Client: The target is a DUF1450 domain-containing protein from Clostridium: MALHFCENNEYTDAAIEVLKKDIPESEINVEGCLGRCGECFCSGIAIINGNDATGDSLEELLEDIIKNLN

The starting binder is this nanobody: EVQLVESGGGLVQPGGSLRLSCAASDYTLSDHLTGWYRQAPGKGREFVAAIFYPGFTVYADSVKGRFTISRDNSKNTVYLQMNSLRAEDTAVYYCAALDPASLLWGYWGQGTQVTVSS

A model of the two together, with the target as the first chain:
């Protein structure tokens, strides 16, 4: 199962650094748009296990990712 | 085998404080996402707080400003400092650790009871 991050979001690099010991690098994908180009620039966005996770801060993005781990 | 053991629960008055501890064996807490969940009677488990590998912390909105998660790597222990406790914080508190193979919370402690009552 894989994590997908938007490369254009300001939180992507920080989120990957926080998760790197728990999620193998082969499961982390950085992509240009995720089909959500406007959101990539304005809010943090990731897809985890097929579910969208978003946040207006690194903390909010990570909280939403955690909620999708259940 | 991995074991997580919670302690520090008890009975406390509203407005009071408690510190919960989660000690781990056969699992290095400093390397992995670790968190606290709670479950009130008749309800599902609710996320409380988590601490990530580099020390970044995340909190549920209901506990922000009142609870603090921290870690002591020399003791392989994660803590939850709970301040300004309210009756709605009454629950069994569970320590949980991520199983990266499944991307799920795969390891759980047995829980410690926190009761907030006057």
């Amino acid at each position: 199962m894989a994590l997908h991050f938007c490369e254009n979001n300001e939180y992507t690099d920080a989120a990957i650094e926080v998760l790197k010991k728990d999620i193998p690098e082969s499961e982390i994908n950085v992509e240009g748009c995720l089909g959500r180009c406007g959101e990539c620039f304005c809010s943090g966005i990731a897809i985890i296990n097929g579910n969208d996770a978003t946040g207006d801060s690194l903390e909010e993005l990570l909280e939403d990712i955690i909620k999708n781990l259940n | 085998e991995v074991q997580l053991v919670e302690s520090g629960g008890g009975l406390v008055q509203p407005g009071g404080s408690l510190r919960l501890s989660c000690a781990a064996s056969d699992y290095t807490l400093s390397d992995h996402l670790t968190g606290w969940y709670r479950q009130a009677p008749g309800k599902g488990r609710e996320f409380v707080a988590a601490i990530f590998y580099p020390g970044f912390t995340v909190y549920a909105d209901s506990v922000k400003g009142r609870f603090t998660i921290s870690r002591d790597n020399s003791k392989n222990t994660v803590y939850l400092q709970m301040n300004s406790l309210r009756a709605e914080d009454t629950a069994v508190y569970y320590c949980a650790a991520l199983d990266p193979a499944s991307l799920l919370w795969g390891y759980w402690g047995q829980g410690t009871q926190v009761t907030v009552s006057s």

Consultant: Every structure and binding effect I describe is a computational prediction, not a measurement.

Client: The first trial is P54I, numbering sequentially along each chain. Should it bind worse than the starting design?

Consultant: No, it is predicted to bind better. In CDR2, proline and isoleucine both rest against V18 on a target helix, while the binder's W105 gains a hydrogen bond to the backbone of target I66. Isoleucine may fit this hydrophobic spot better, or losing proline may free the loop. P54I carries forward.

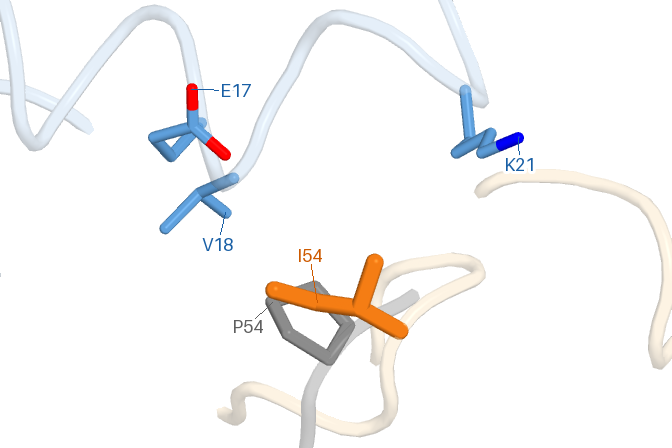
P54I, with the old side chain gray, the new one orange, and target E17, V18 and K21 blue. Here and below, any dashes link polar atoms that lie close in one sampled model; the text follows the consensus of the predictions, so the two can differ.

Client: Give me a call on A50Q with S102F: keep, cut, or indifferent?

Consultant: Indifferent; predicted binding is flat. In CDR2, Q50 leans on target I66, which alanine only grazes. In CDR3, position 102 trades a faint contact with target M1 for one with N49. Backbone hydrogen bonds from the binder to target D22 and E59 disappear, perhaps offsetting any gain. Neither mutation stays.

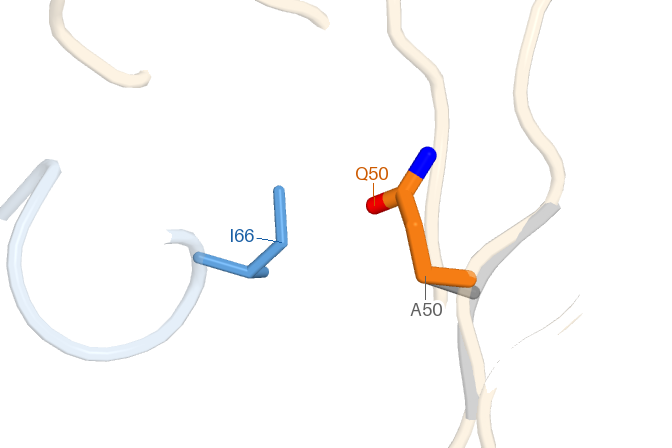
A50Q beside target I66.

Client: Tag Y53R with P100G: better, worse, or tie?

Consultant: A predicted tie, so neither is adopted. Like tyrosine, R53 in CDR2 lies against target K21 and bonds through its backbone to D22, and it adds a hydrogen bond to K21's backbone. Position 100 in CDR3 only skims the target either way, while the binder's L98 and L103 lose some packing.

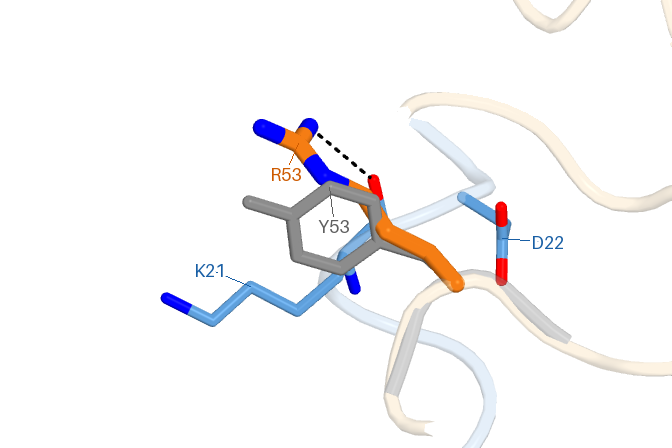
Y53R with target K21 and D22.

Client: Should L103I with L104R bind worse than the best design so far?

Consultant: No, the prediction is better binding. In CDR3, I103 retains leucine's packing with target M1, I23 and E27, though a backbone hydrogen bond to N49 drops out. L104 touches target N70, whereas R104 stretches across M1 and L69 and hydrogen-bonds to N70's backbone. A long side chain with a polar tip plausibly suits the target's chain ends, but the mutations aren't separated. Both carry forward.

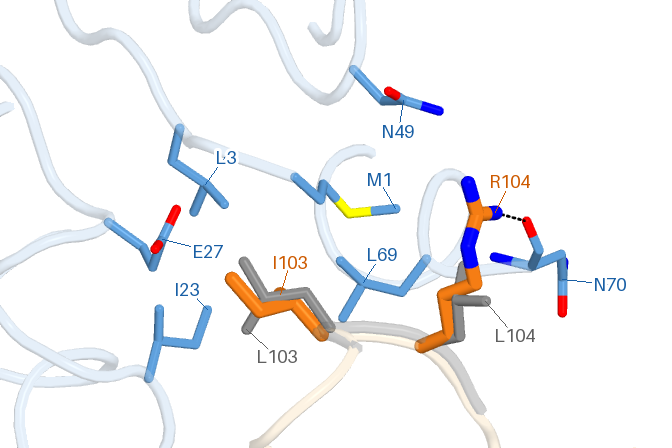
L103I and L104R among target M1, I23, E27, N49, L69 and N70.

Client: Keep, cut, or indifferent on L33Q with I54S?

Consultant: Cut; predicted binding is far worse. Q33 in CDR1 preserves the backbone hydrogen bond to target D22 but loses leucine's packing against D22 and I66. S54 hardly reaches target V18, where isoleucine covers both V18 and K21. Making both side chains polar probably strips away useful hydrophobic contact.

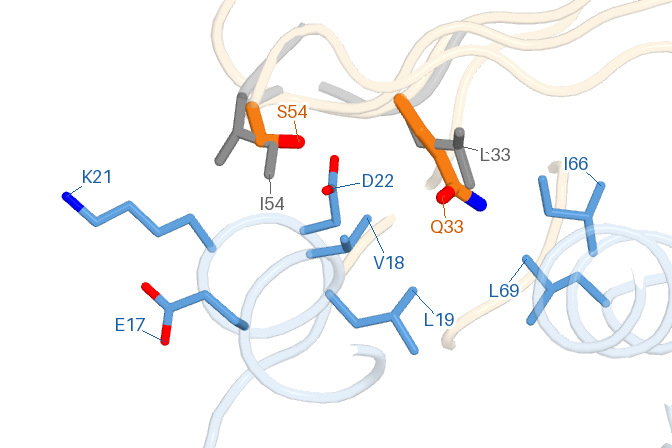
L33Q and I54S near target V18, K21, D22 and I66.

Client: Is I103W with W105F better, worse, or a tie?

Consultant: A tie in the predictions. In CDR3, W103 adds target P24 to isoleucine's contacts. F105 cannot make tryptophan's hydrogen bond to the backbone of target I66, but it sits against I66 and L69 and retains the backbone pairing with L69. Gains and losses may cancel, and the best design so far stands.

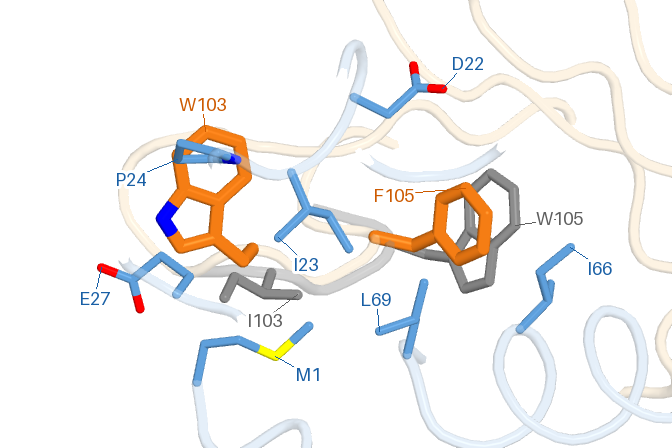
I103W and W105F with target M1, I23, P24, E27, I66 and L69.

Client: Should D31E weaken binding?

Consultant: No, it is expected to bind about the same. This CDR1 position only brushes target K21 and D22, and lengthening the acidic side chain doesn't change that. The binder keeps D31.

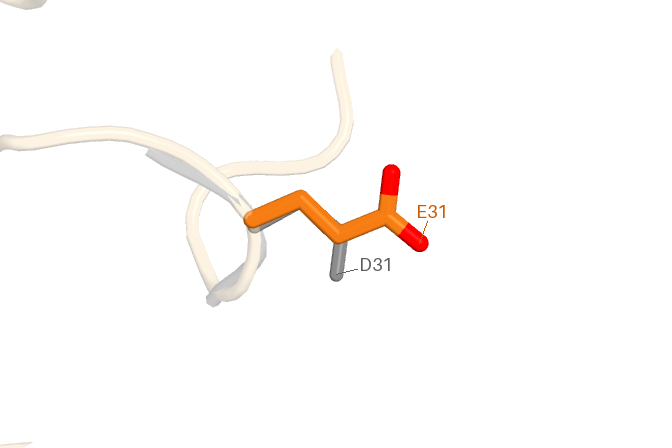
D31E, with no target residue close enough to draw.

Client: What is your call on F52W with Y53A?

Consultant: Keep; predicted binding improves. In CDR2, W52 holds phenylalanine's contacts with target V18, L19, L62 and I66 and extends to D22. A53 gives up tyrosine's packing against target K21 but retains the backbone hydrogen bond to D22. Elsewhere, the binder's V58 and L98 gain packing while L33 and I54 lose some. The larger ring may cover the hydrophobic surface of the target's helices better, perhaps helped by a smaller neighbour. Both mutations carry forward.

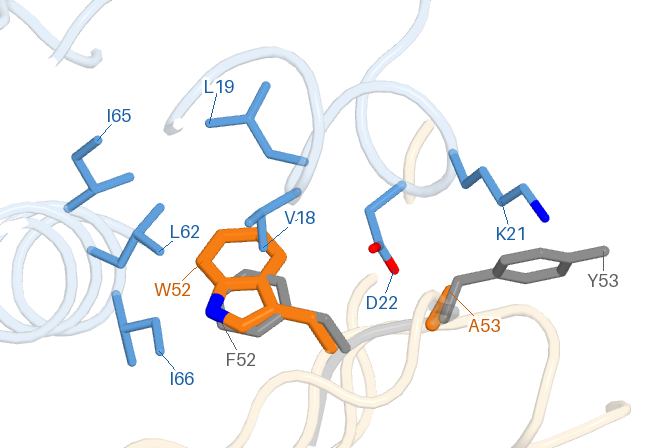
F52W and Y53A facing target V18, L19, K21, D22, L62 and I66.

Client: How would you tag I54K with F56M?

Consultant: Worse, by prediction. In CDR2, K54 leaves target V18 for a salt bridge with E17 and a hydrogen bond to its backbone. M56 meets target V18, L58, E59 and L62, as phenylalanine does. The new polar contacts may not repay the loss of isoleucine's packing and a rigid ring. Both mutations are dropped.

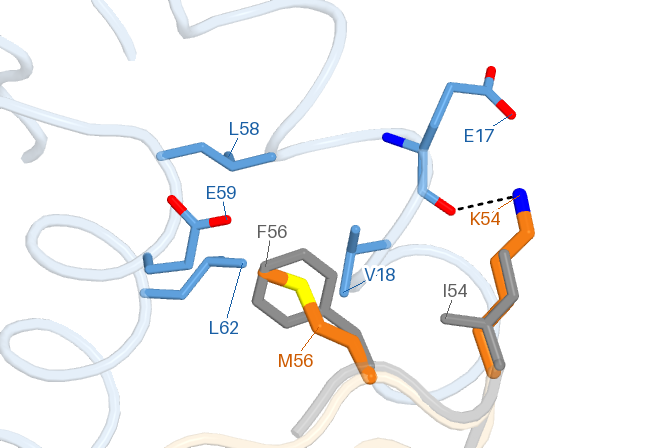
I54K and F56M with target E17, V18, L58, E59 and L62.

Client: Should V58R with I103L bind worse than the best design so far?

Consultant: Yes, it is predicted to be far worse, so neither stays. R58 in CDR2 keeps valine's contacts with target E59, E63 and I66, adding a salt bridge to E63 and a hydrogen bond to E59's backbone. L103 in CDR3 adds target A2 and I48. Although the binder's F56 loses target L58, the contacts mostly look favorable and don't explain so large a drop.

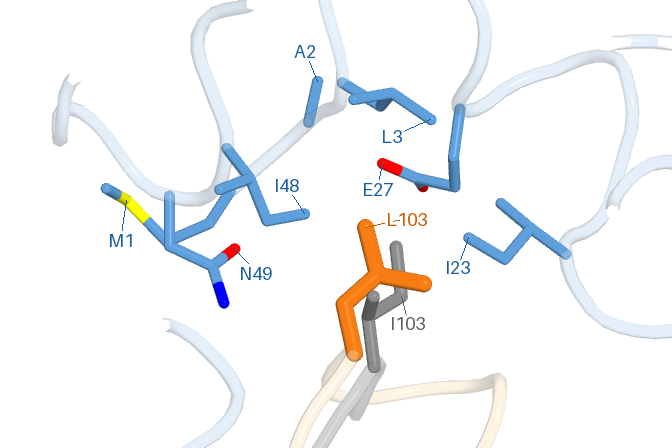
I103L among target A2, I23, E27, I48 and N49.

Client: Keep, cut, or indifferent on A53Y with I103L?

Consultant: Cut; computed binding worsens. Y53 regains contact with target K21, and L103 adds target A2 to isoleucine's contacts, so again there is no obvious cause. I103L appears in both this trial and the previous one, which makes it suspect, though neither tests it alone.

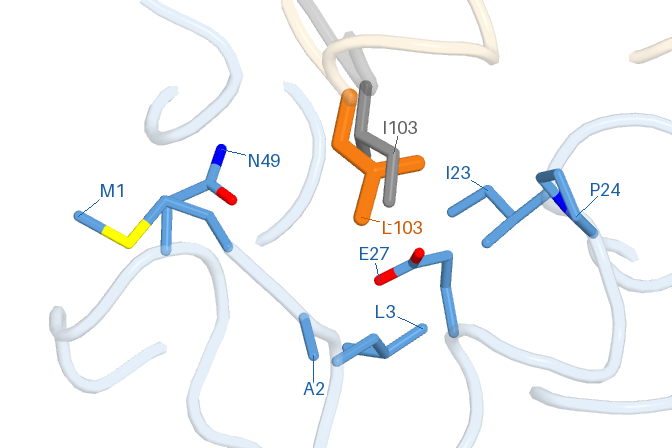
I103L beside target A2, I23, E27 and N49.

Client: Better, worse, or tie for W52F with L98R?

Consultant: Far worse in the predictions. F52 loses tryptophan's reach to target D22. R98 in CDR3 gains a hydrogen bond to that residue's backbone but gives up leucine's contact with target L69. The binder's F56 and V58 also lose packing along the target helix bearing E59, E63 and I66, which suggests a looser fit. Neither mutation is kept.

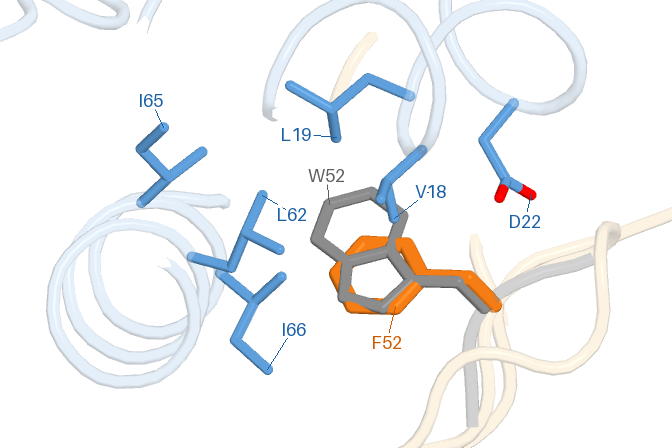
W52F against target V18, L19, D22, L62 and I66.

Client: Should I103Q with W105I bind worse?

Consultant: Yes, weaker binding is predicted, and both are discarded. Q103 touches target M1 but loses isoleucine's packing with I23 and E27 and the backbone hydrogen bond to N49. I105 stays paired with target L69 but, unlike tryptophan, misses I66. This stretch of CDR3 seems to need hydrophobic bulk.

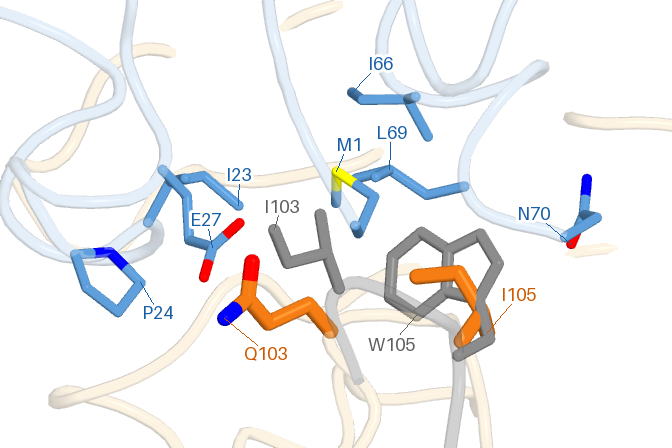
I103Q and W105I near target M1, I23, E27, I66 and L69.

Client: Give me a call on T57I.

Consultant: Indifferent; modelled binding is flat. Threonine and isoleucine at this CDR2 position both just graze target E59, so the added hydrophobic surface probably has little to cover. The binder keeps T57.

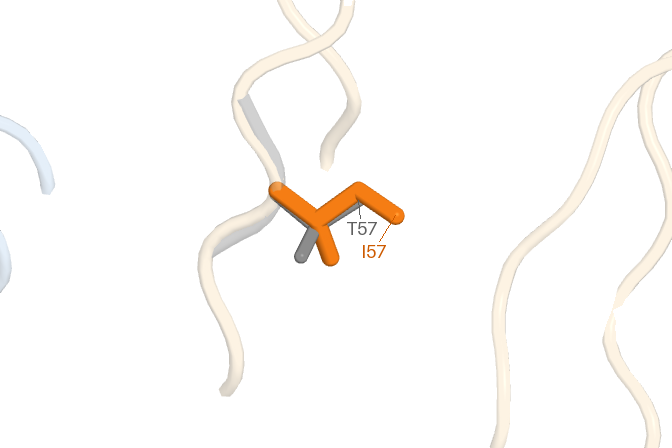
T57I, with no target residue near enough to show.

Client: Which tag goes on L33R with V58W?

Consultant: Far worse, as predicted, so both are rejected. In the best design so far, L33 in CDR1 and V58 in CDR2 both touch target I66. The variant cannot be placed reliably on the target, so its contacts are unknown. Crowding around I66 is one possible cause.

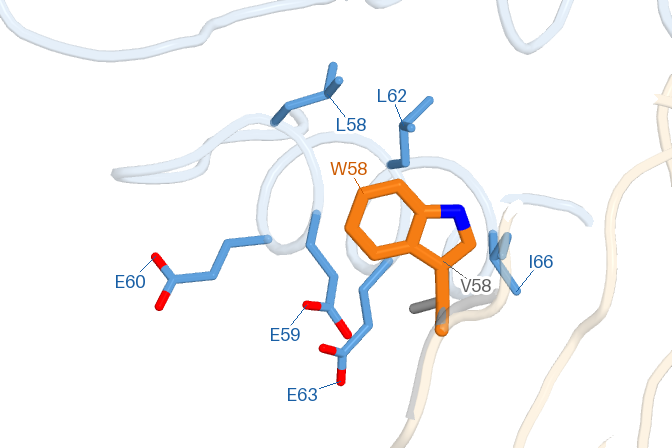
V58W, laid onto the earlier design's pose, near target E59, L62, E63 and I66.

Client: Should W52F with R104I bind worse than the best design so far?

Consultant: Yes, it is expected to bind worse, and neither is adopted. F52 again loses target D22, while I104 holds target M1 and L69 but loses arginine's contact with N70. The binder's F56 and V58 shed the same packing as in the other W52F trial, hinting that tryptophan helps seat CDR2.

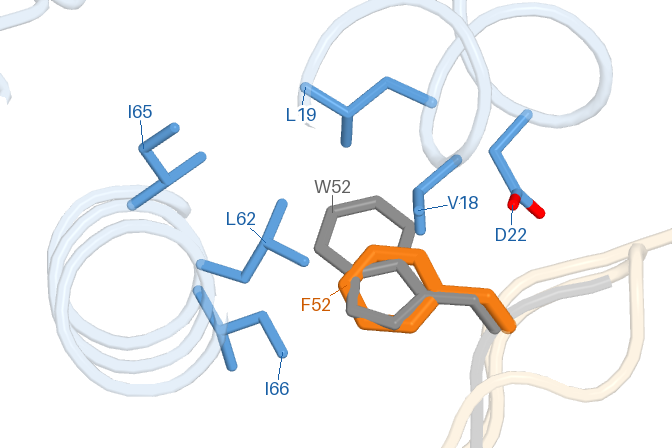
W52F with target V18, L19, D22, L62 and I66.

Client: Which design is best overall?

Consultant: The one with F52W, Y53A, P54I, L103I and L104R. It is predicted to bind far better than the start, with moderate confidence in the modelled interface: EVQLVESGGGLVQPGGSLRLSCAASDYTLSDHLTGWYRQAPGKGREFVAAIWAIGFTVYADSVKGRFTISRDNSKNTVYLQMNSLRAEDTAVYYCAALDPASIRWGYWGQGTQVTVSS

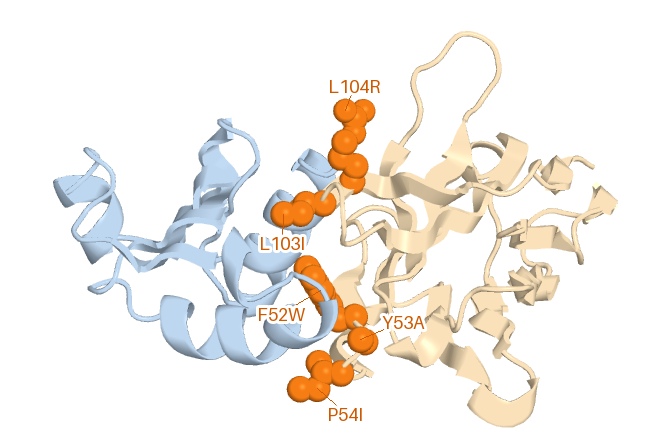
The final complex, with the target pale blue, the binder pale orange, and side chains that differ from the start as orange spheres.

Client: What does this target want from a binder?

Consultant: The predictions favor hydrophobic cover over target V18, L19, L62 and I66. The binder supplies it with aromatic rings at F47, W52 and F56 and aliphatic side chains at L33, I54 and V58. Only I54 shows its benefit alone; the other gains come in pairs. In CDR3, they favor hydrophobic I103 against target I23, a long, polar-tipped R104 by the target's chain ends, and an aromatic at 105 against target I66 and L69. The binder's backbone adds hydrogen bonds to target D22, N49, E59 and L69, while the changes tried at its peripheral positions 31 and 57 matter little.

The predictions disfavor swapping the binder's hydrophobic contacts for polar or charged ones. Every variant doing so at 33, 54, 58, 98 or 103 fares worse, always with a second mutation alongside, and even when a new salt bridge forms.